# Designing a nanobody against a DUF3806 domain protein

Our target is a DUF3806 domain-containing protein from Coprobacillaceae.

Target sequence: MFFKKKKRNLVDDLELASKWVAKALNSSNYQADYSVESLKEIDRFFKEENKPDGILSKNVGQILFSLGAYVGDVFIKEFGGKWVTDDGKDAEVNVQVVLDNGISFLPVVSCMKVYQASEESNLYTLYLAIKQAAGE

Starting nanobody, numbered sequentially along the chain: EVQLVESGGGLVQAGGSLRLFCAASGFTYGFGDTAWLRQAPGKRREWVALINLFGKTKYADSVKDRFTISRDNAKNTVSLQMNSLKPEDTAIYFCAREGRGDGDLWGQGTQVTVSS

Folding the sequences together gives this model.
């Protein structure tokens, strides 16, 4: 039995959220092993679960934050980099990954775009675009 | 800071019902697996029920079909509805949540006593 007497820390929240969503994905038969190939599993999750009786019918905001944390960790593992956060308005949506190659992006926003189907992009396509930009 | 507090325990006759609550204070983003465990006098702590980020639930065989775990995101609480209670359900009930690597978060426990 113990207490945690720690102020909210968004980087710590990202670490926990990434771990928890990976565990939840694997328990739902989506392979979440932090590989770049697992981004295809996240794309499949959006396709299959964004429906009235799917997982994304409830708790969407928290699930999208957690998926953003997972996606950001995949990119950091692949390219090197770090999380950049602030205390501003909408800080949770604006959590940023800054990669060692100088490219940065907002993985929660990326997940929101896939959820909203506002573009013909998906997360694996984002990876390919960033990989191509890093090679050039 | 994040703190878990159980409530809703008490004395109830066999066949009765109780609802336990697990409240989290010091809100953080992300609900990991939240579990209920119990420990009867002289026995090892045993797992009872679990609810994950996606709302999927699991139950120990001994409580399946009698207990229901649920989550209220607005109140930041997880609850355990316990129906058809038996004397062997007598225990201290704890809620727990997976932590960051400095150990799981635990509540202080709430006593449930089921009289025959």
């Amino acid at each position: 039995m113990f207490f945690k007497k720690k102020k909210r820390n968004l980087v710590d929240d990202l670490e926990l959220a990434s771990k928890w969503v990976a565990k939840a994905l694997n328990s739902s038969n989506y392979q979440a092993d932090y590989s770049v190939e697992s981004l295809k599993e996240i794309d499949r999750f959006f396709k299959e679960e964004n429906k009235p009786d799917g997982i994304l019918s409830k708790n969407v905001g928290q699930i999208l934050f957690s998926l953003g944390a997972y996606v950001g960790d995949v990119f950091i593992k692949e390219f090197g980099g770090k999380w950049v956060t602030d205390d501003g308005k909408d800080a949770e949506v604006n959590v940023q990954v800054v990669l060692d190659n100088g490219i940065s992006f907002l993985p929660v926003v990326s997940c929101m775009k896939v959820y909203q189907a506002s573009e013909e992009s998906n997360l694996y396509t984002l990876y390919l675009a960033i990989k191509q930009a890093a090679g050039e | 800071e994040v703190q878990l507090v159980e409530s809703g325990g008490g004395l109830v006759q066999a066949g009765g019902s109780l609802r336990l609550f697990c409240a989290a204070s010091g809100f953080t983003y992300g609900f990991g697996d939240t579990a209920w465990l119990r420990q009867a006098p002289g026995k090892r702590r045993e797992w009872v029920a679990l609810i994950n980020l996606f709302g999927k639930t699991k139950y120990a065989d001994s409580v399946k079909d009698r207990f229901t775990i649920s989550r209220d995101n607005a109140k930041n609480t997880v609850s355990l509805q316990m129906n058809s209670l038996k004397p062997e359900d007598t225990a201290i009930y704890f809620c727990a949540r997976e932590g960051r690597g400095d150990g799981d978060l635990w509540g202080q426990g709430t006593q449930v006593t089921v009289s025959s």

All the structures and binding effects we discuss are predicted by computation, not measured.

## Trial 1: Phe54→Leu

We begin in the nanobody's CDR2 with Phe54→Leu, which is predicted to destabilize the complex severely. Phe54 nestles among the target's Val21, Ala24, Leu25, Phe45, Ile55 and Ile63. With leucine, no reliable binding arrangement emerges. This hydrophobic pocket probably needs the size and flat shape of the ring.

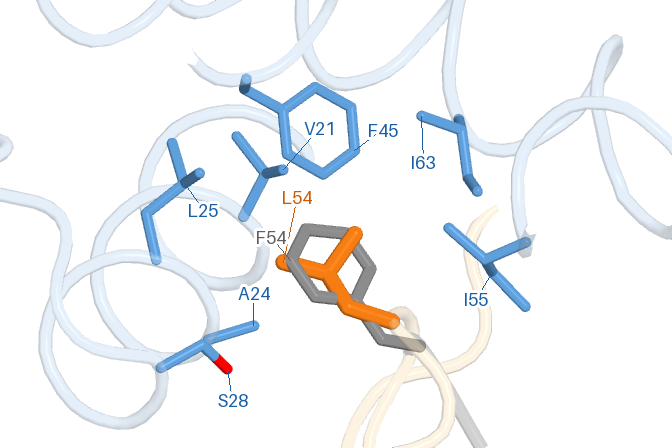
Phe54→Leu near target Val21, Leu25, Phe45 and Ile63, with the old side chain gray, the new one orange and target residues blue. The close-ups each come from a single predicted structure, whose polar contacts are dashed; the text counts only contacts that most of the models share.

## Trial 2: Arg100→Ser

Arg100→Ser, in CDR3, leaves predicted stability essentially unchanged. The arginine rests against target Leu16 and forms a salt bridge with Asp12, whereas serine hydrogen-bonds to target Lys6. Either the exchange is even or neither interaction matters much. We keep the starting design as our incumbent, the best so far.

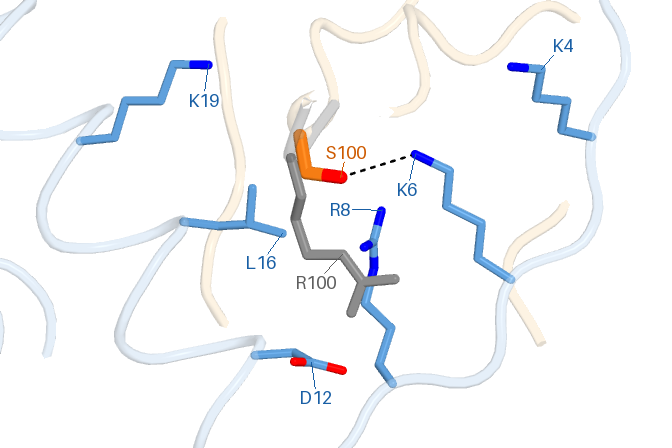
Arg100→Ser with target Lys6, Asp12 and Leu16.

## Trial 3: Gly32→Glu and Leu105→Phe

With Gly32→Glu in CDR1 and Leu105→Phe in CDR3, the nanobody is expected to bind about as well as the incumbent. Where glycine only grazes target Trp20, glutamate lies against both Trp20 and Leu16. Neither residue at 105 holds a lasting contact. The nanobody shifts, and its Lys56 loses a hydrogen bond to the backbone of target Ser27, so gains and losses may cancel.

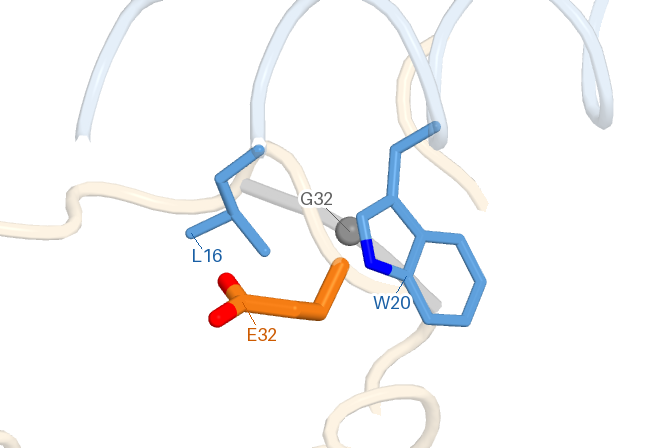
Gly32→Glu with target Leu16 and Trp20.

## Trial 4: Gly30→Ser and Arg100→Lys

Next come Gly30→Ser in CDR1 and Arg100→Lys, together predicted to make little difference to stability. Ser30 gains a backbone hydrogen bond to target Gln62. Lys100 keeps the positive charge but loses the salt bridge to target Asp12, which again looks dispensable. The incumbent stays.

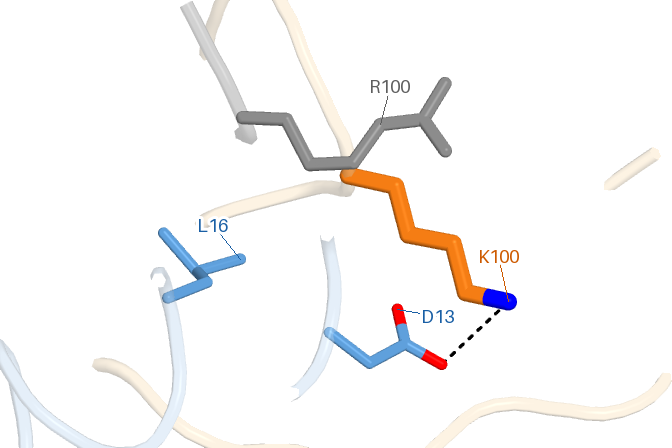
Arg100→Lys with target Asp13 and Leu16, the old binder overlaid on the new pose.

## Trial 5: Phe31→Ser

Phe31→Ser, in CDR1, is predicted to stabilize the complex. Phenylalanine leans on target Gln62, while serine only brushes Gln62 and Trp20. Nearby, the nanobody's Phe27 gains a backbone hydrogen bond to target Arg8, although Arg100 lets go of target Asp12. Removing bulk may let the loop settle more comfortably. This becomes our incumbent.

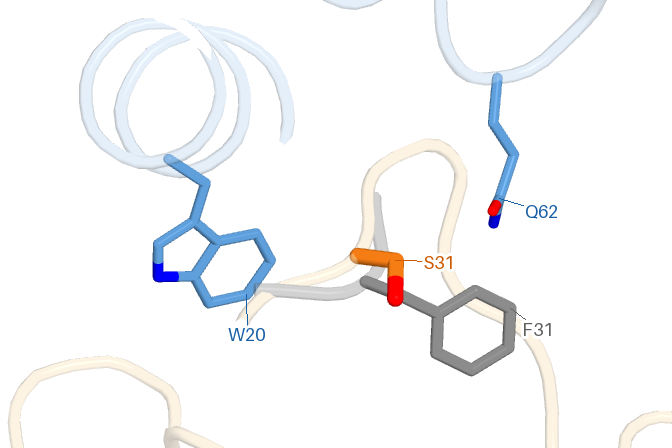
Phe31→Ser with target Trp20 and Gln62.

## Trial 6: Gly101→Asn

Gly101→Asn, in CDR3, is expected to make neither a stronger nor a weaker binder. That fits the structure, since neither residue keeps in contact with the target. We stay with the incumbent.

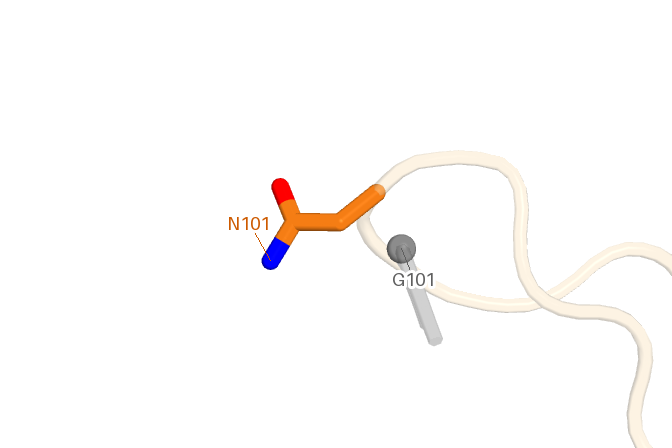
Gly101→Asn, with no target residue close enough to draw.

## Trial 7: Thr28→Ser and Lys56→Ile

Pairing Thr28→Ser in CDR1 with Lys56→Ile in CDR2 is predicted to destabilize the complex. Two hydrogen bonds go with the old residues: Thr28's backbone to target Gln62, and Lys56 to the backbone of target Ser27. Their replacements merely skim the surface. The nanobody's Tyr29 gains a hydrogen bond, but Phe27 and Asn52 lose theirs. This thinner polar network may explain the decline, though we cannot single out either substitution.

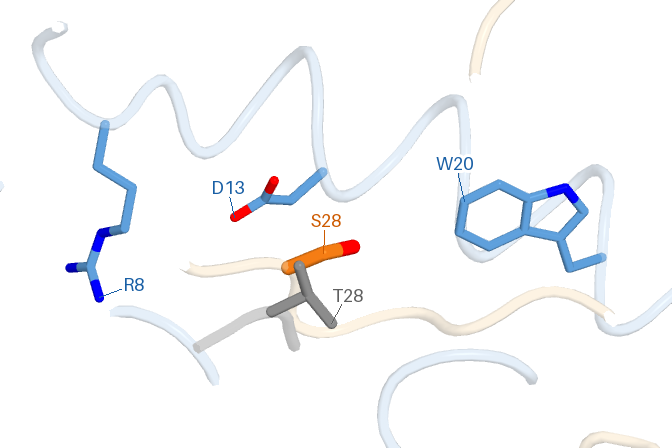
Thr28→Ser with target Arg8, Asp13 and Trp20.

## Trial 8: Tyr29→Lys and Gly30→Arg

Tyr29→Lys and Gly30→Arg, both in CDR1, yield what is expected to be a weaker binder. Tyr29 lies against target Leu10, Asp13, Phe65 and Glu92. Lysine retains only Glu92, while Arg30 takes over Asp13 and Phe65. Both new residues form salt bridges with Glu92, yet Phe27's backbone bond to target Arg8 disappears. Pairing charges apparently fails to cover the cost of altering this loop.

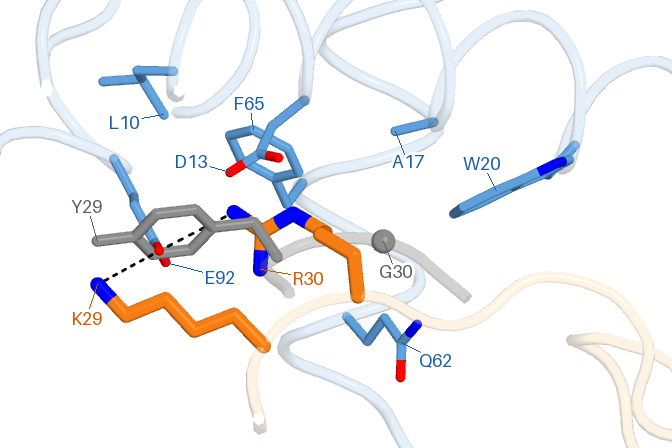
Tyr29→Lys and Gly30→Arg with target Leu10, Asp13, Phe65 and Glu92.

## Trial 9: Gly32→Val

For Gly32→Val, the prediction is a sharply destabilized complex. Valine reaches target Leu16 and Trp20, but the nanobody's Phe27 and Asn52 lose their hydrogen bonds. Glutamate reached the same residues without a net penalty, in a different background, so size alone is a poor explanation. Perhaps valine's branching next to the backbone strains the loop.

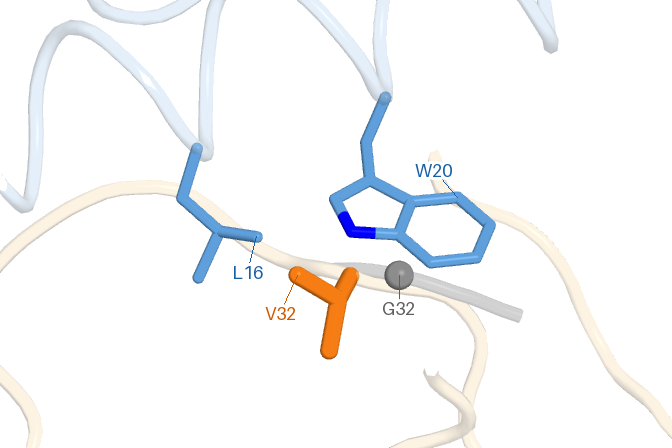
Gly32→Val with target Leu16 and Trp20.

## Trial 10: Phe54→Tyr and Gly99→His

Combining Phe54→Tyr with Gly99→His in CDR3 is expected to give a far weaker binder. No dependable pose is found. Tyrosine would bring a hydroxyl into the hydrophobic pocket, and histidine would add bulk where glycine sits just off target Leu16 and Trp20. Either could be responsible.

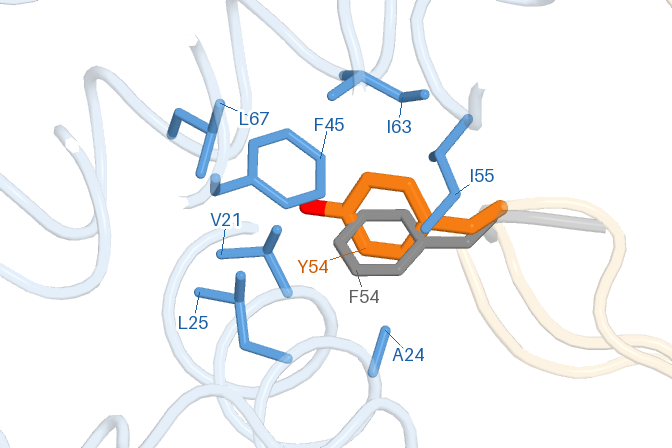
Phe54→Tyr overlaid on the earlier pose, with target Val21, Leu25, Phe45, Ile63 and Leu67.

## Trial 11: Tyr29→Leu and Gly101→Asn

Now take Tyr29→Leu with Gly101→Asn, a pair expected to make a stronger binder. Leucine gives up the tyrosine's contacts, and the nanobody shifts. Asn101 hydrogen-bonds to target Glu15 and Lys19. In CDR1, Gly30's backbone bonds to target Asn59, Ser31 settles against Gln62, and Asp33 against Trp20, while Phe27 and Asn52 lose their hydrogen bonds.

Remember that Gly101→Asn alone was neutral. The gain therefore seems to need Leu29, by itself or in partnership, perhaps because it permits the new pose. We carry both forward.

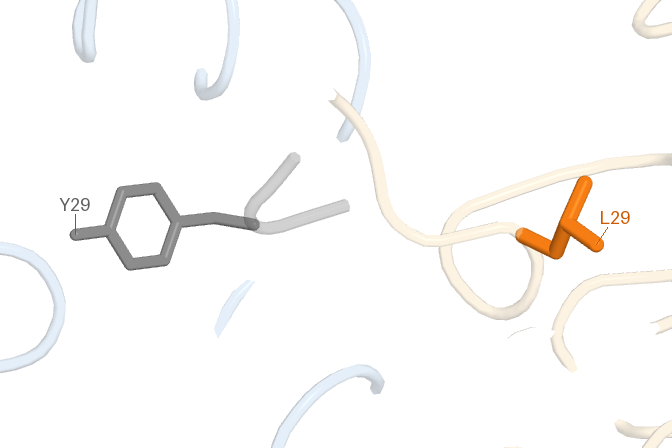
Tyr29→Leu, the old binder overlaid on the new pose, with no target residue close enough to draw.

## Trial 12: Asp33→Asn

Asp33→Asn, in CDR1, is predicted to destabilize the complex greatly. Both side chains sit against target Trp20, but only aspartate forms a salt bridge with Lys23. The nanobody's Leu53 also slips off target Ala24. Because the shape hardly changes, the missing negative charge is the likely cause.

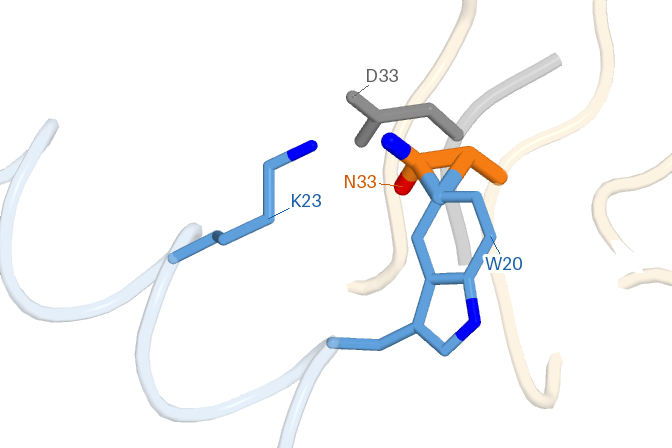
Asp33→Asn with target Trp20 and Lys23.

## Trial 13: Phe27→Ile and Gly30→Leu

With Phe27→Ile and Gly30→Leu in CDR1, we expect a much weaker binder. Position 27 has no persistent target contact either way, and position 30 keeps its backbone bond to target Asn59. The nanobody's Lys56 does leave target Ile55, but the contacts hardly explain so large a loss.

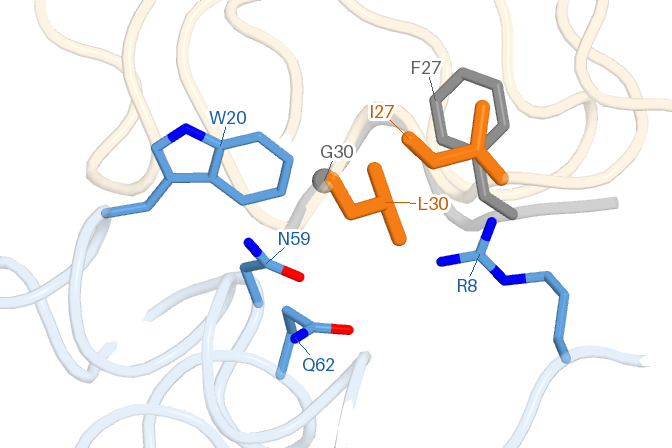
Phe27→Ile and Gly30→Leu with target Arg8, Trp20, Asn59 and Gln62.

## Trial 14: Gly30→Asp

On its own, Gly30→Asp is predicted to destabilize the complex. Aspartate preserves the backbone bond to target Asn59 and adds packing against Asn59 and Gln62, so lost contacts are not the reason. Although serine was tolerated in an earlier pair, the present pose may favor glycine's small size or backbone freedom.

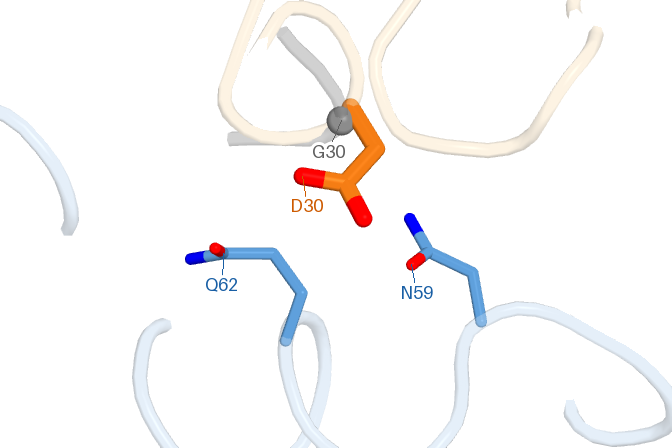
Gly30→Asp with target Asn59 and Gln62.

## Trial 15: Ser31→Leu

The Ser31→Leu variant is expected to be a weaker binder. Serine fits against target Gln62. With leucine the nanobody shifts, and the side chain only skims Ala17, Trp20, Gln62, Phe65 and Ser66. Serine has now outperformed both phenylalanine and leucine, suggesting that this spot suits a small, polar residue.

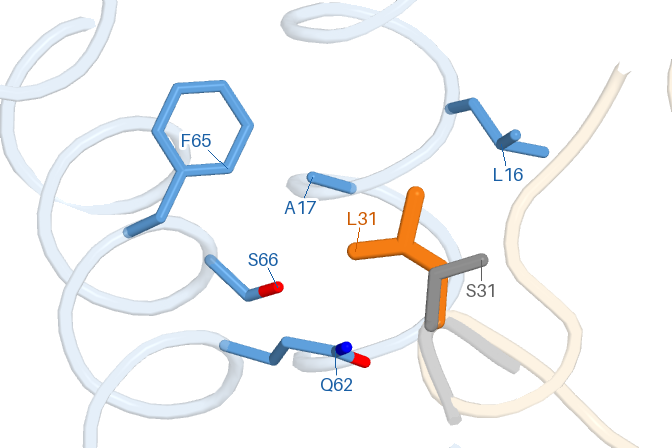
Ser31→Leu with target Ala17, Gln62, Phe65 and Ser66.

## Trial 16: Arg100→Phe

Arg100→Phe is predicted to stabilize the complex. In the incumbent, arginine makes only glancing contact with target Leu16. Phenylalanine lies against target Trp20 and Lys19, and the nanobody's Glu98 also closes onto Trp20. The ring probably covers the tryptophan and the lysine's hydrocarbon stem, packing that serine and lysine did not supply in the earlier design. We keep it.

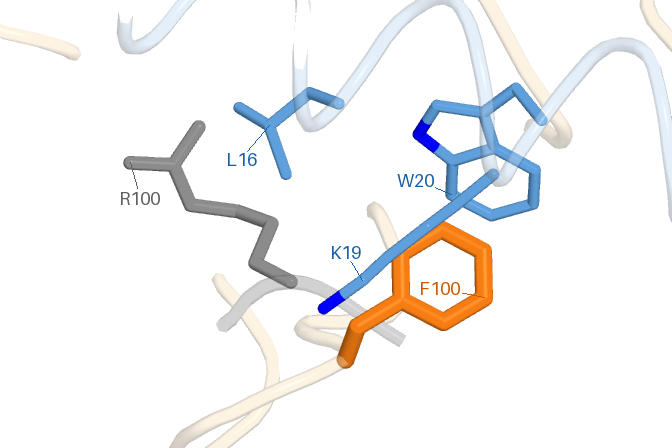
Arg100→Phe with target Leu16, Lys19 and Trp20.

## What this target wants

The best design carries Tyr29→Leu, Phe31→Ser, Arg100→Phe and Gly101→Asn. It has a confidently modelled interface and is expected to be a far stronger binder than our starting nanobody.

Final sequence: EVQLVESGGGLVQAGGSLRLFCAASGFTLGSGDTAWLRQAPGKRREWVALINLFGKTKYADSVKDRFTISRDNAKNTVSLQMNSLKPEDTAIYFCAREGFNDGDLWGQGTQVTVSS

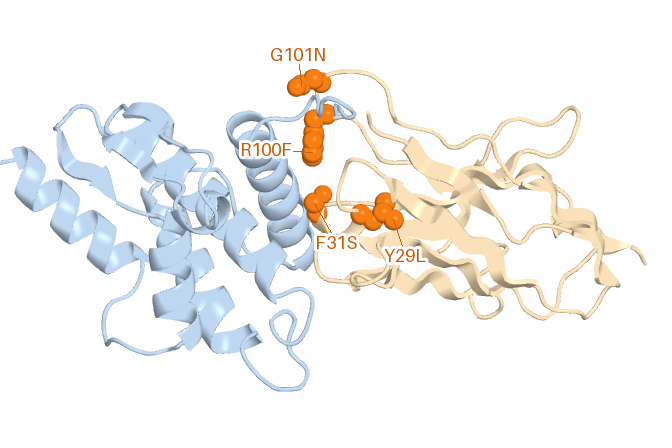
The final complex, with the target pale blue, the binder pale orange and the substituted side chains as orange spheres.

The predictions favor a hydrophobic anchor in the nanobody's CDR2: Phe54 in the pocket around target Val21, Leu25, Phe45 and Ile63, with Leu53 alongside. They also favor a negative charge at 33, facing target Lys23, and an aromatic ring at 100, against target Lys19 and Trp20. The nanobody's Arg97 and Glu98 help cover that tryptophan, and Glu98 also pairs with Lys23.

In CDR1, the models prefer compact residues: glycine at 30, whose backbone bonds to target Asn59, serine at 31 and glycine at 32. Leu29 is favored in company with Asn101, though neither holds a steady contact in the final model.

What should we avoid? The predictions argue against shrinking the anchor at 54, neutralizing 33, and placing aspartate at 30, leucine at 31 or valine at 32. On this surface, extra contacts alone do not promise stronger predicted binding.